Interviewer: What surface does the binder cover on this ArsR/SmtB family transcription factor from Eremococcus coleocola? Here are the sequences.

Target: MNNLAKLLQEATPLLDVLRDEQRQAILLMILENKELNVNSITEKSELSRPPIFHHFKLMTQAEVLRFRKQGVHRFYRMNFDCIMPVMKERYESLAQLQALQETPHPE

Starting 66-residue minibinder: SEVKEMLKQLIEKYKGNPYLKRLAERLLKIVEKYEEEEDDDDEEDEDIMFVAKFLAMLLYYLANNQ

Folding the sequences together gives this model.
Amino acid sequence: MNNLAKLLQEATPLLDVLRDEQRQAILLMILENKELNVNSITEKSELSRPPIFHHFKLMTQAEVLRFRKQGVHRFYRMNFDCIMPVMKERYESLAQLQALQETPHPE
Amino acid sequence: SEVKEMLKQLIEKYKGNPYLKRLAERLLKIVEKYEEEEDDDDEEDEDIMFVAKFLAMLLYYLANNQ
């Protein structure tokens, strides 16, 4: 029987990636733009901290992101094939927990 | 949509935490963008929308359950 604490404490690569504020910001930027060149991220200034390339490396190693090379540039996007099965399972669990909070108390 | 309403509630609840408030605001913008632009022909838009909905649900549940 899954519950919220167990769901959040399970060590999945996706959830581990999302614990860091800078990786969360990177994820949101990719969701907003579909694909990001690392150089354009440094130009946008919100992610001007030195270890930005390390975060992309960690997210790629966790299979949350994937990239393609074009010359010296790397273009990152979501790795949906790897994350969607996990996210769909977790989403269904969260939705079930929310439905249980609305339990059929009324007759 | 229910996800948008959840995010609006999170934005109000997180007034004392500028980072989480901004995160919820960005998620709301993403959900609004892809709900209006979503076409059946673009599979990636549907996947992006699902990831945004998952993150919104996760934040909403955490805010309401400590």

Designer: A mostly helical, hydrophobic face with charged edges. The binder's second helix lies across target Leu28, Leu31 and Glu32, and its third runs along target Phe80, Met84, Met87, Tyr91 and Leu94. All structures and outcomes here are model predictions, untested by experiment.

Interviewer: Does the binder gain or lose affinity with Ile30Leu + Tyr34Phe + Phe54Leu?

Designer: It likely loses affinity. Leu30 keeps the old contacts, but Phe34 lacks the hydroxyl that bonded to the backbone of target Leu31, and Leu54 no longer reaches target Leu94. Either loss could matter, and we keep the starting design.

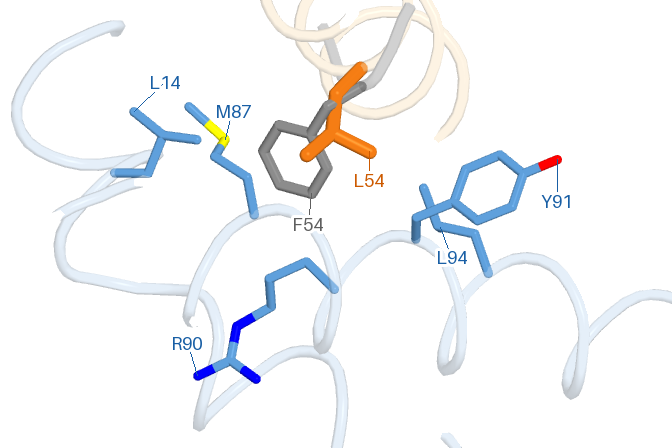
Phe54Leu near target Met87, Arg90, Tyr91 and Leu94, with the old side chain gray, the new one orange and target residues blue. Throughout, dashed lines are the polar contacts of just the one model drawn; a bond that most other predictions lack is treated as absent in the text.

Interviewer: Is Glu44Tyr, early in the third helix, harmful to binding?

Designer: Yes, likely harmful. Tyrosine still rests against target Phe80 but gives up glutamate's salt bridge to target Arg77, which suggests the charge is useful here.

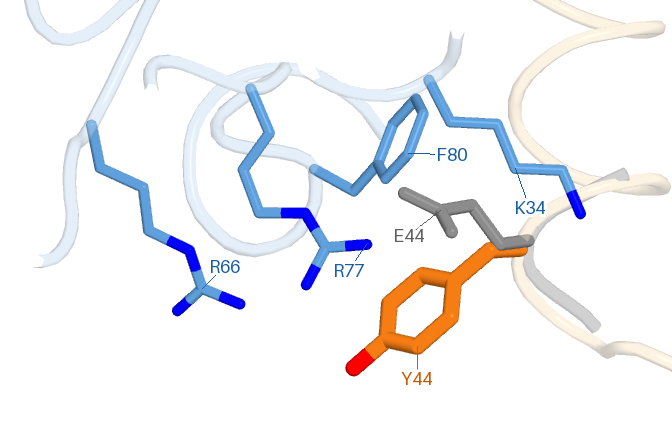
Glu44Tyr beside target Arg77 and Phe80.

Interviewer: Does Leu23Ile + Asp40Glu + Met57Leu make the binder stickier?

Designer: No, binding is likely unchanged. Ile23 still meets target Leu28, and loop position 40 has no lasting contact either way. Leu57 adds target Ala95 and Gln98 to methionine's Tyr91 and Leu94, but the set is not kept.

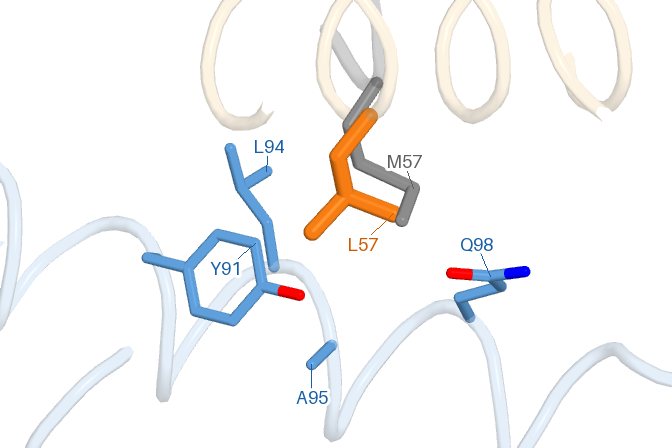
Met57Leu among target Tyr91, Leu94, Ala95 and Gln98.

Interviewer: Which way does affinity go with Val51Trp + Tyr60Ser + Leu62Phe?

Designer: Sharply down, by prediction, with no reliable placement of the binder. Val51 had nestled among target Leu31, Met78, Phe80 and Met87, where tryptophan may be too bulky. But Tyr60, which met target Gln98, and Leu62, which grazed target Leu8, change too, so the cause is uncertain.

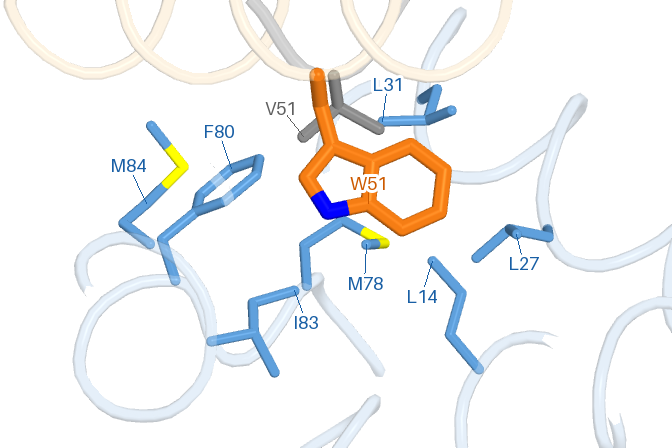
Val51Trp with target Leu31, Met78, Phe80 and Met84.

Interviewer: Would Arg26Phe, in the second helix, hurt binding?

Designer: Yes, it likely would. The ring keeps target Leu28 and reaches Leu18 and Gln24, but the salt bridge to target Glu32 goes, as does binder Tyr19's hydrogen bond to Gln24. The new packing apparently cannot repay those losses.

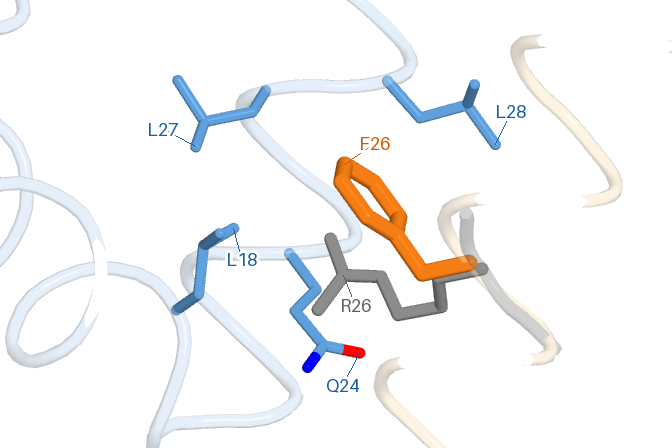
Arg26Phe near target Leu18, Gln24 and Leu28, with the old binder overlaid on the new pose.

Interviewer: Is the binder any stickier with Met57Phe?

Designer: No, likely about the same. The ring lies against target Tyr91 and Leu94, as methionine did, and adds Gln98 without evident benefit. The starting design remains the current lead.

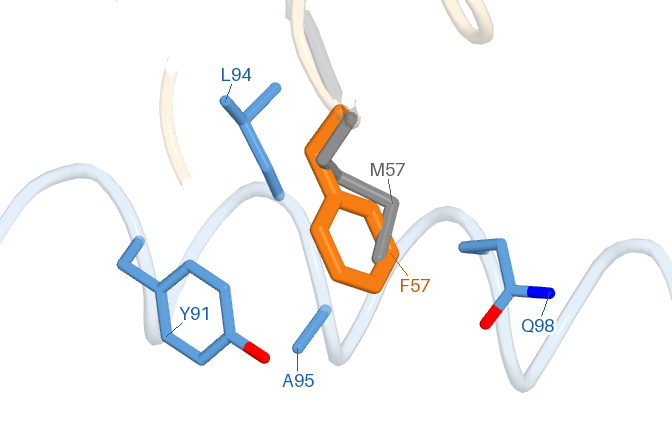
Met57Phe beside target Tyr91, Leu94 and Gln98.

Interviewer: Does Val51Thr + Phe54Ile + Asn65Tyr gain or lose affinity?

Designer: The prediction is a loss. The more polar Thr51 lets go of target Met78 and Phe80, Ile54 retains only target Tyr91, and Tyr65 loses asparagine's hydrogen bond to target Gln101. Thinner hydrophobic packing is a plausible cause, though no mutation is isolated.

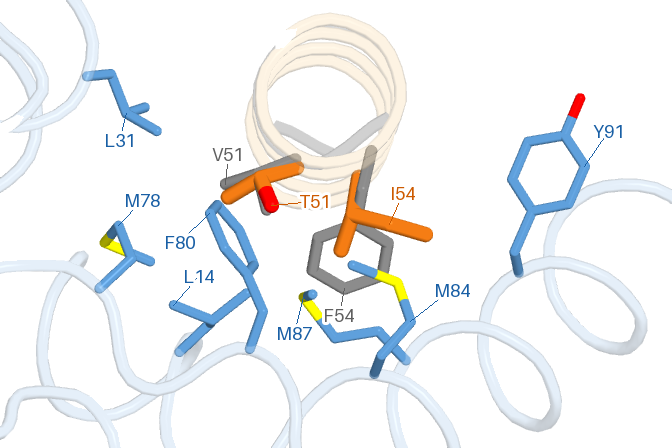
Val51Thr + Phe54Ile near target Leu31, Met78, Phe80, Met87 and Tyr91.

Interviewer: Is Asp47Tyr + Val51Phe + Leu58Phe harmful?

Designer: No, likely beneficial, and it becomes the current lead. Tyr47 sets a ring against target Phe80 and Met84, where a charged aspartate sat. Phe51 keeps valine's partners and adds target Leu18 and Ile83. Phe58 extends from target Leu94 to Leu15, Leu18 and Arg19, while binder Phe54 also gains Leu15 and Leu18. The rings seem to fill the hydrophobic face better, but the credit belongs to the set.

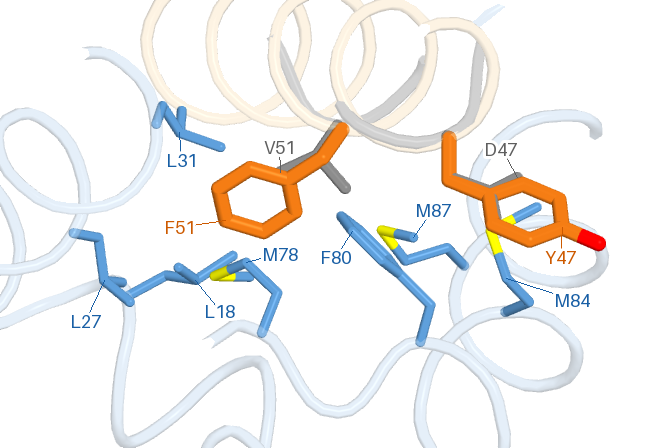
Val51Phe + Asp47Tyr among target Leu18, Leu31, Met78, Phe80, Met84 and Met87.

Interviewer: From that lead, does Tyr34Trp + Phe51Trp + Leu62Ala make it stickier?

Designer: No, likely far less sticky, and the model finds no convincing complex. The set removes the hydroxyl that bonded to target Leu31, enlarges a well-enclosed ring at 51 and trims a leucine that brushed target Arg19. Crowding by Trp51 would fit both trials containing it, though each also alters position 62.

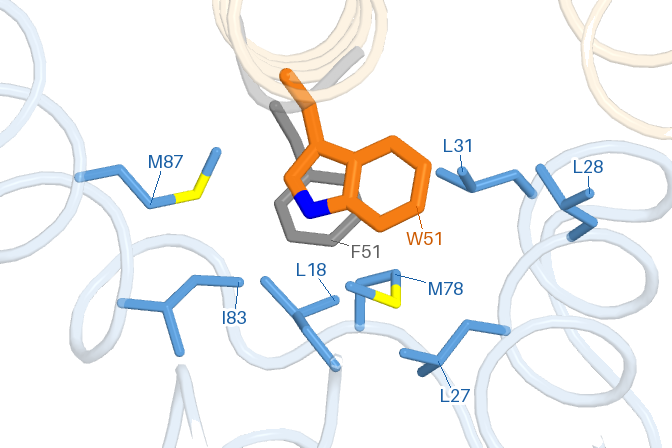
Phe51Trp with target Leu18, Leu31, Met78, Ile83 and Met87.

Interviewer: What happens to affinity with Tyr61Leu, near the binder's C-terminus?

Designer: It probably holds. Leucine keeps target Leu94 and Leu97 and trades Leu8 for Gln98, so a ring seems optional here. The current lead retains tyrosine.

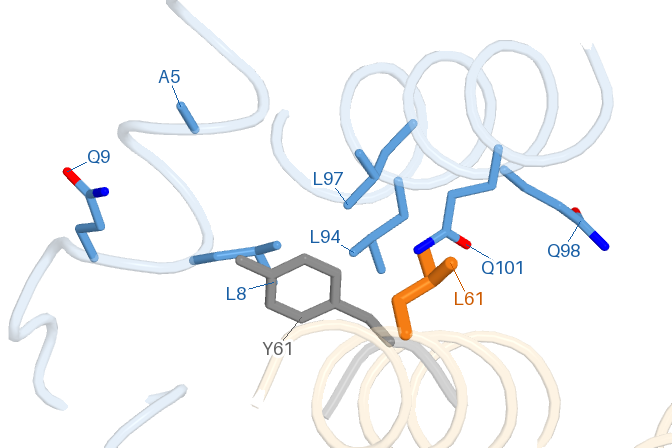
Tyr61Leu near target Leu8, Leu94, Leu97 and Gln98.

Interviewer: Does Leu59Ile do binding any harm?

Designer: No, it is likely neutral. Isoleucine settles against target Gln24, which leucine only skimmed, while binder Leu23 loses that contact. It looks like an even exchange and is not carried forward.

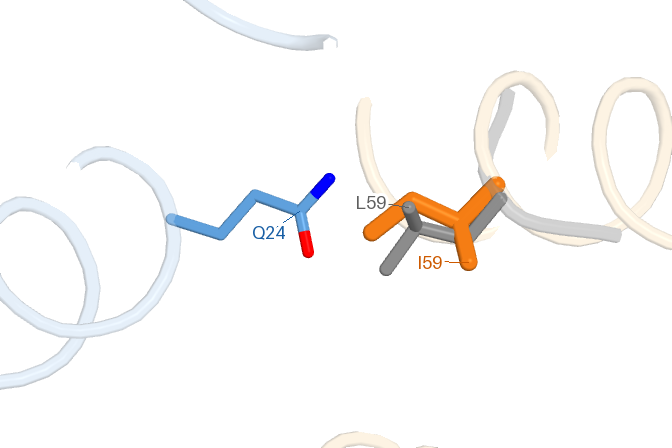
Leu59Ile beside target Gln24.

Interviewer: Would Ile48Lys make the binder stickier?

Designer: No, likely less sticky. Lysine still touches target Leu31 and Phe80 but loses Lys34, and the salt bridges from binder Asp42 and Asp45 to that same target lysine disappear. The added positive charge probably repels it.

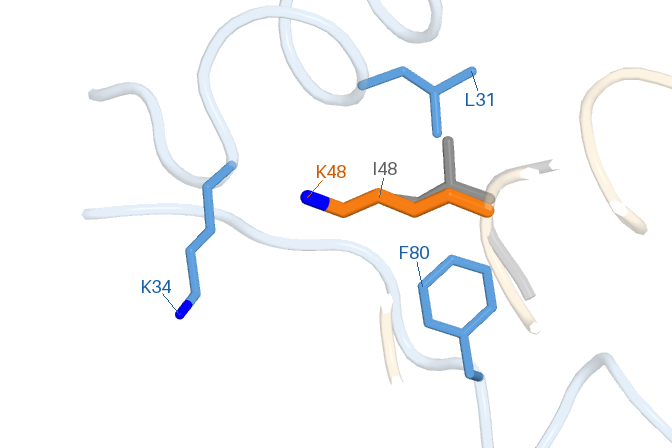
Ile48Lys among target Leu31, Lys34 and Phe80.

Interviewer: Is affinity gained or lost with Phe54Trp?

Designer: Likely lost. Tryptophan keeps all of phenylalanine's partners and even hydrogen-bonds to the backbone of target Met87. However, binder Phe51 loses target Leu18 and binder Phe58 loses target Arg19, so the larger ring may disturb its neighbours' fit.

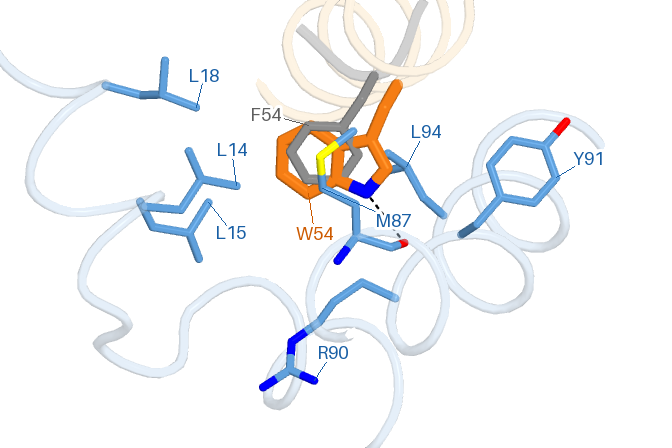
Phe54Trp among target Leu14, Leu15, Leu18, Met87, Arg90, Tyr91 and Leu94.

Interviewer: Is Met57Leu harmful when made alone on the current lead?

Designer: No, likely beneficial, and it is carried forward. Leucine keeps target Tyr91 and Leu94 but drops Ala95 and Gln98, while binder Leu59 gains target Gln24. These contacts don't clearly explain the gain. The earlier set containing this mutation was neutral, so context may matter.

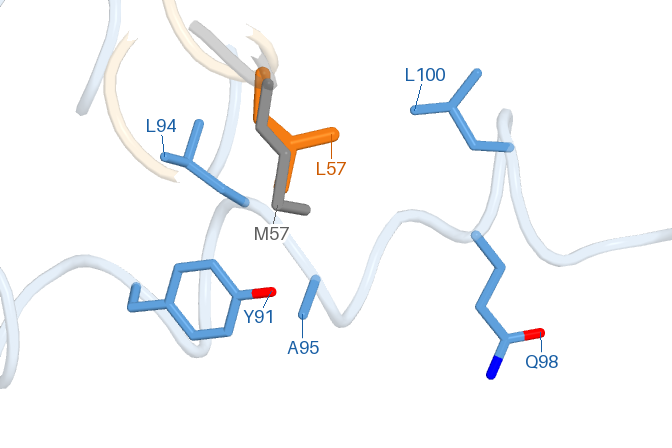
Met57Leu near target Tyr91, Leu94, Ala95 and Gln98.

Interviewer: Does Tyr19Leu, in the second helix, add stickiness?

Designer: No, it likely reduces it. Leucine still touches target Glu21 but cannot make tyrosine's hydrogen bonds to that residue's backbone and to target Gln24. This polar edge appears to favor a hydrogen-bonding side chain.

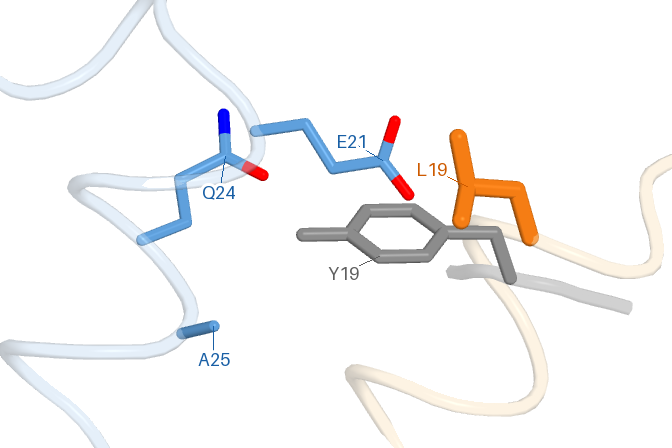
Tyr19Leu beside target Glu21 and Gln24.

Interviewer: How does affinity respond to Phe54Tyr + Leu57Val + Leu62Phe?

Designer: It likely falls a long way. Tyr54 trades target Leu15 for Leu14, Val57 keeps leucine's partners, and Phe62 loses target Leu8 without finding a stable replacement. A hydroxyl in hydrophobic surroundings could be costly, but these modest contact changes leave the size of the drop unexplained.

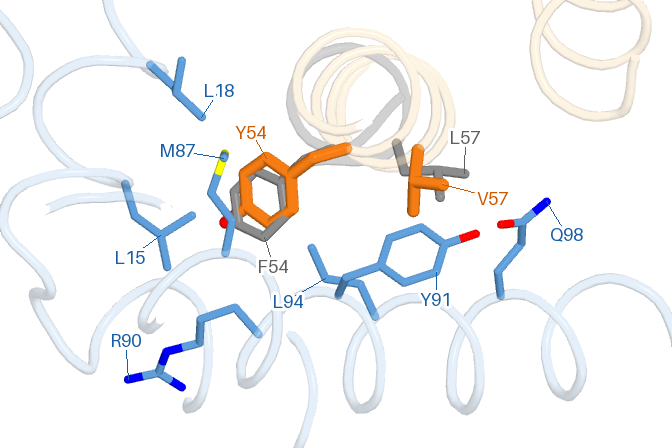
Phe54Tyr + Leu57Val near target Leu15, Leu18, Met87, Tyr91 and Leu94.

Interviewer: Is Phe54Arg harmful?

Designer: Yes, likely very harmful, leaving no dependable bound structure. Phenylalanine sat among target Leu15, Leu18, Met87, Tyr91 and Leu94, next to Arg90. Arginine would presumably bury a charge there, close to another positive one.

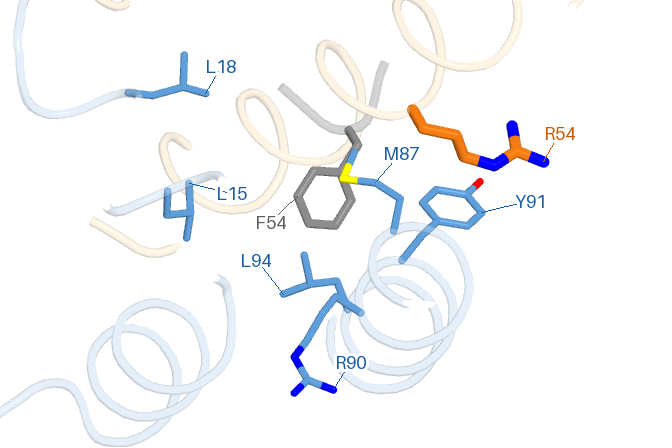
Phe54Arg with target Leu15, Leu18, Met87, Arg90, Tyr91 and Leu94.

Interviewer: Does Met6Ile, in the first helix, make the binder stickier?

Designer: Yes, likely stickier, and it becomes the current lead. Methionine only grazed target Tyr91 and Leu100, and isoleucine grazes just Tyr91, while binder Tyr60 gains target Gln98. The direct contacts offer little explanation, so the effect may come through the binder's own packing.

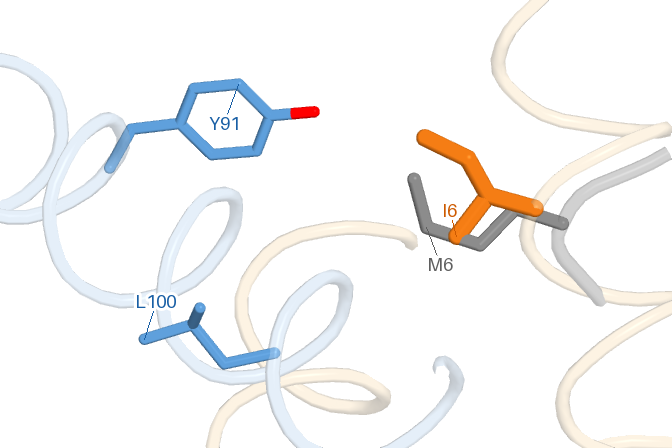
Met6Ile near target Tyr91 and Leu100.

Interviewer: Which design comes out best overall?

Designer: The one carrying Met6Ile + Asp47Tyr + Val51Phe + Met57Leu + Leu58Phe. It is predicted to bind far better than the start, with a confidently modelled interface.

Its sequence is: SEVKEILKQLIEKYKGNPYLKRLAERLLKIVEKYEEEEDDDDEEDEYIMFFAKFLALFLYYLANNQ

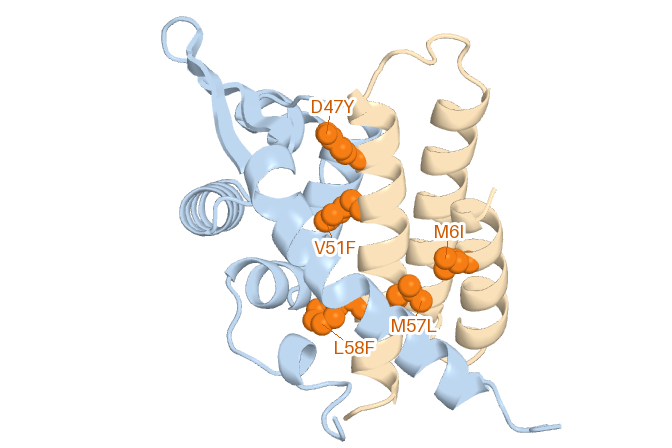
The whole final complex, with the target pale blue, the binder pale orange and side chains that differ from the start as orange spheres.

Interviewer: So what does this target want from a binder?

Designer: The predictions favor an aromatic-rich third helix over the hydrophobic face. Binder Tyr47 and Phe50 cover the region around target Met84, while Phe51, Phe54 and Phe58 converge on target Leu18 and between them reach Leu31, Met87 and Leu94. Position 54 appears to need phenylalanine: tryptophan and arginine each lower predicted binding, as do the sets containing leucine, isoleucine or tyrosine. Leucine is favored at 57 and isoleucine at 6, while 59 and 61 tolerate the hydrophobic swaps tried.

Around the rim, they favor complementary polar groups: binder Tyr19 for target Gln24, Arg26 for target Glu32, Glu44 for target Arg77, and Asp42 and Asp45 for target Lys34, with an uncharged Ile48 alongside. They argue against trading those salt bridges and hydrogen bonds for hydrophobic contact, and against positive charge at 48 or 54. Tryptophan at 51 and replacements for binder Tyr34 or Leu62 also look risky, though they appear only in combinations.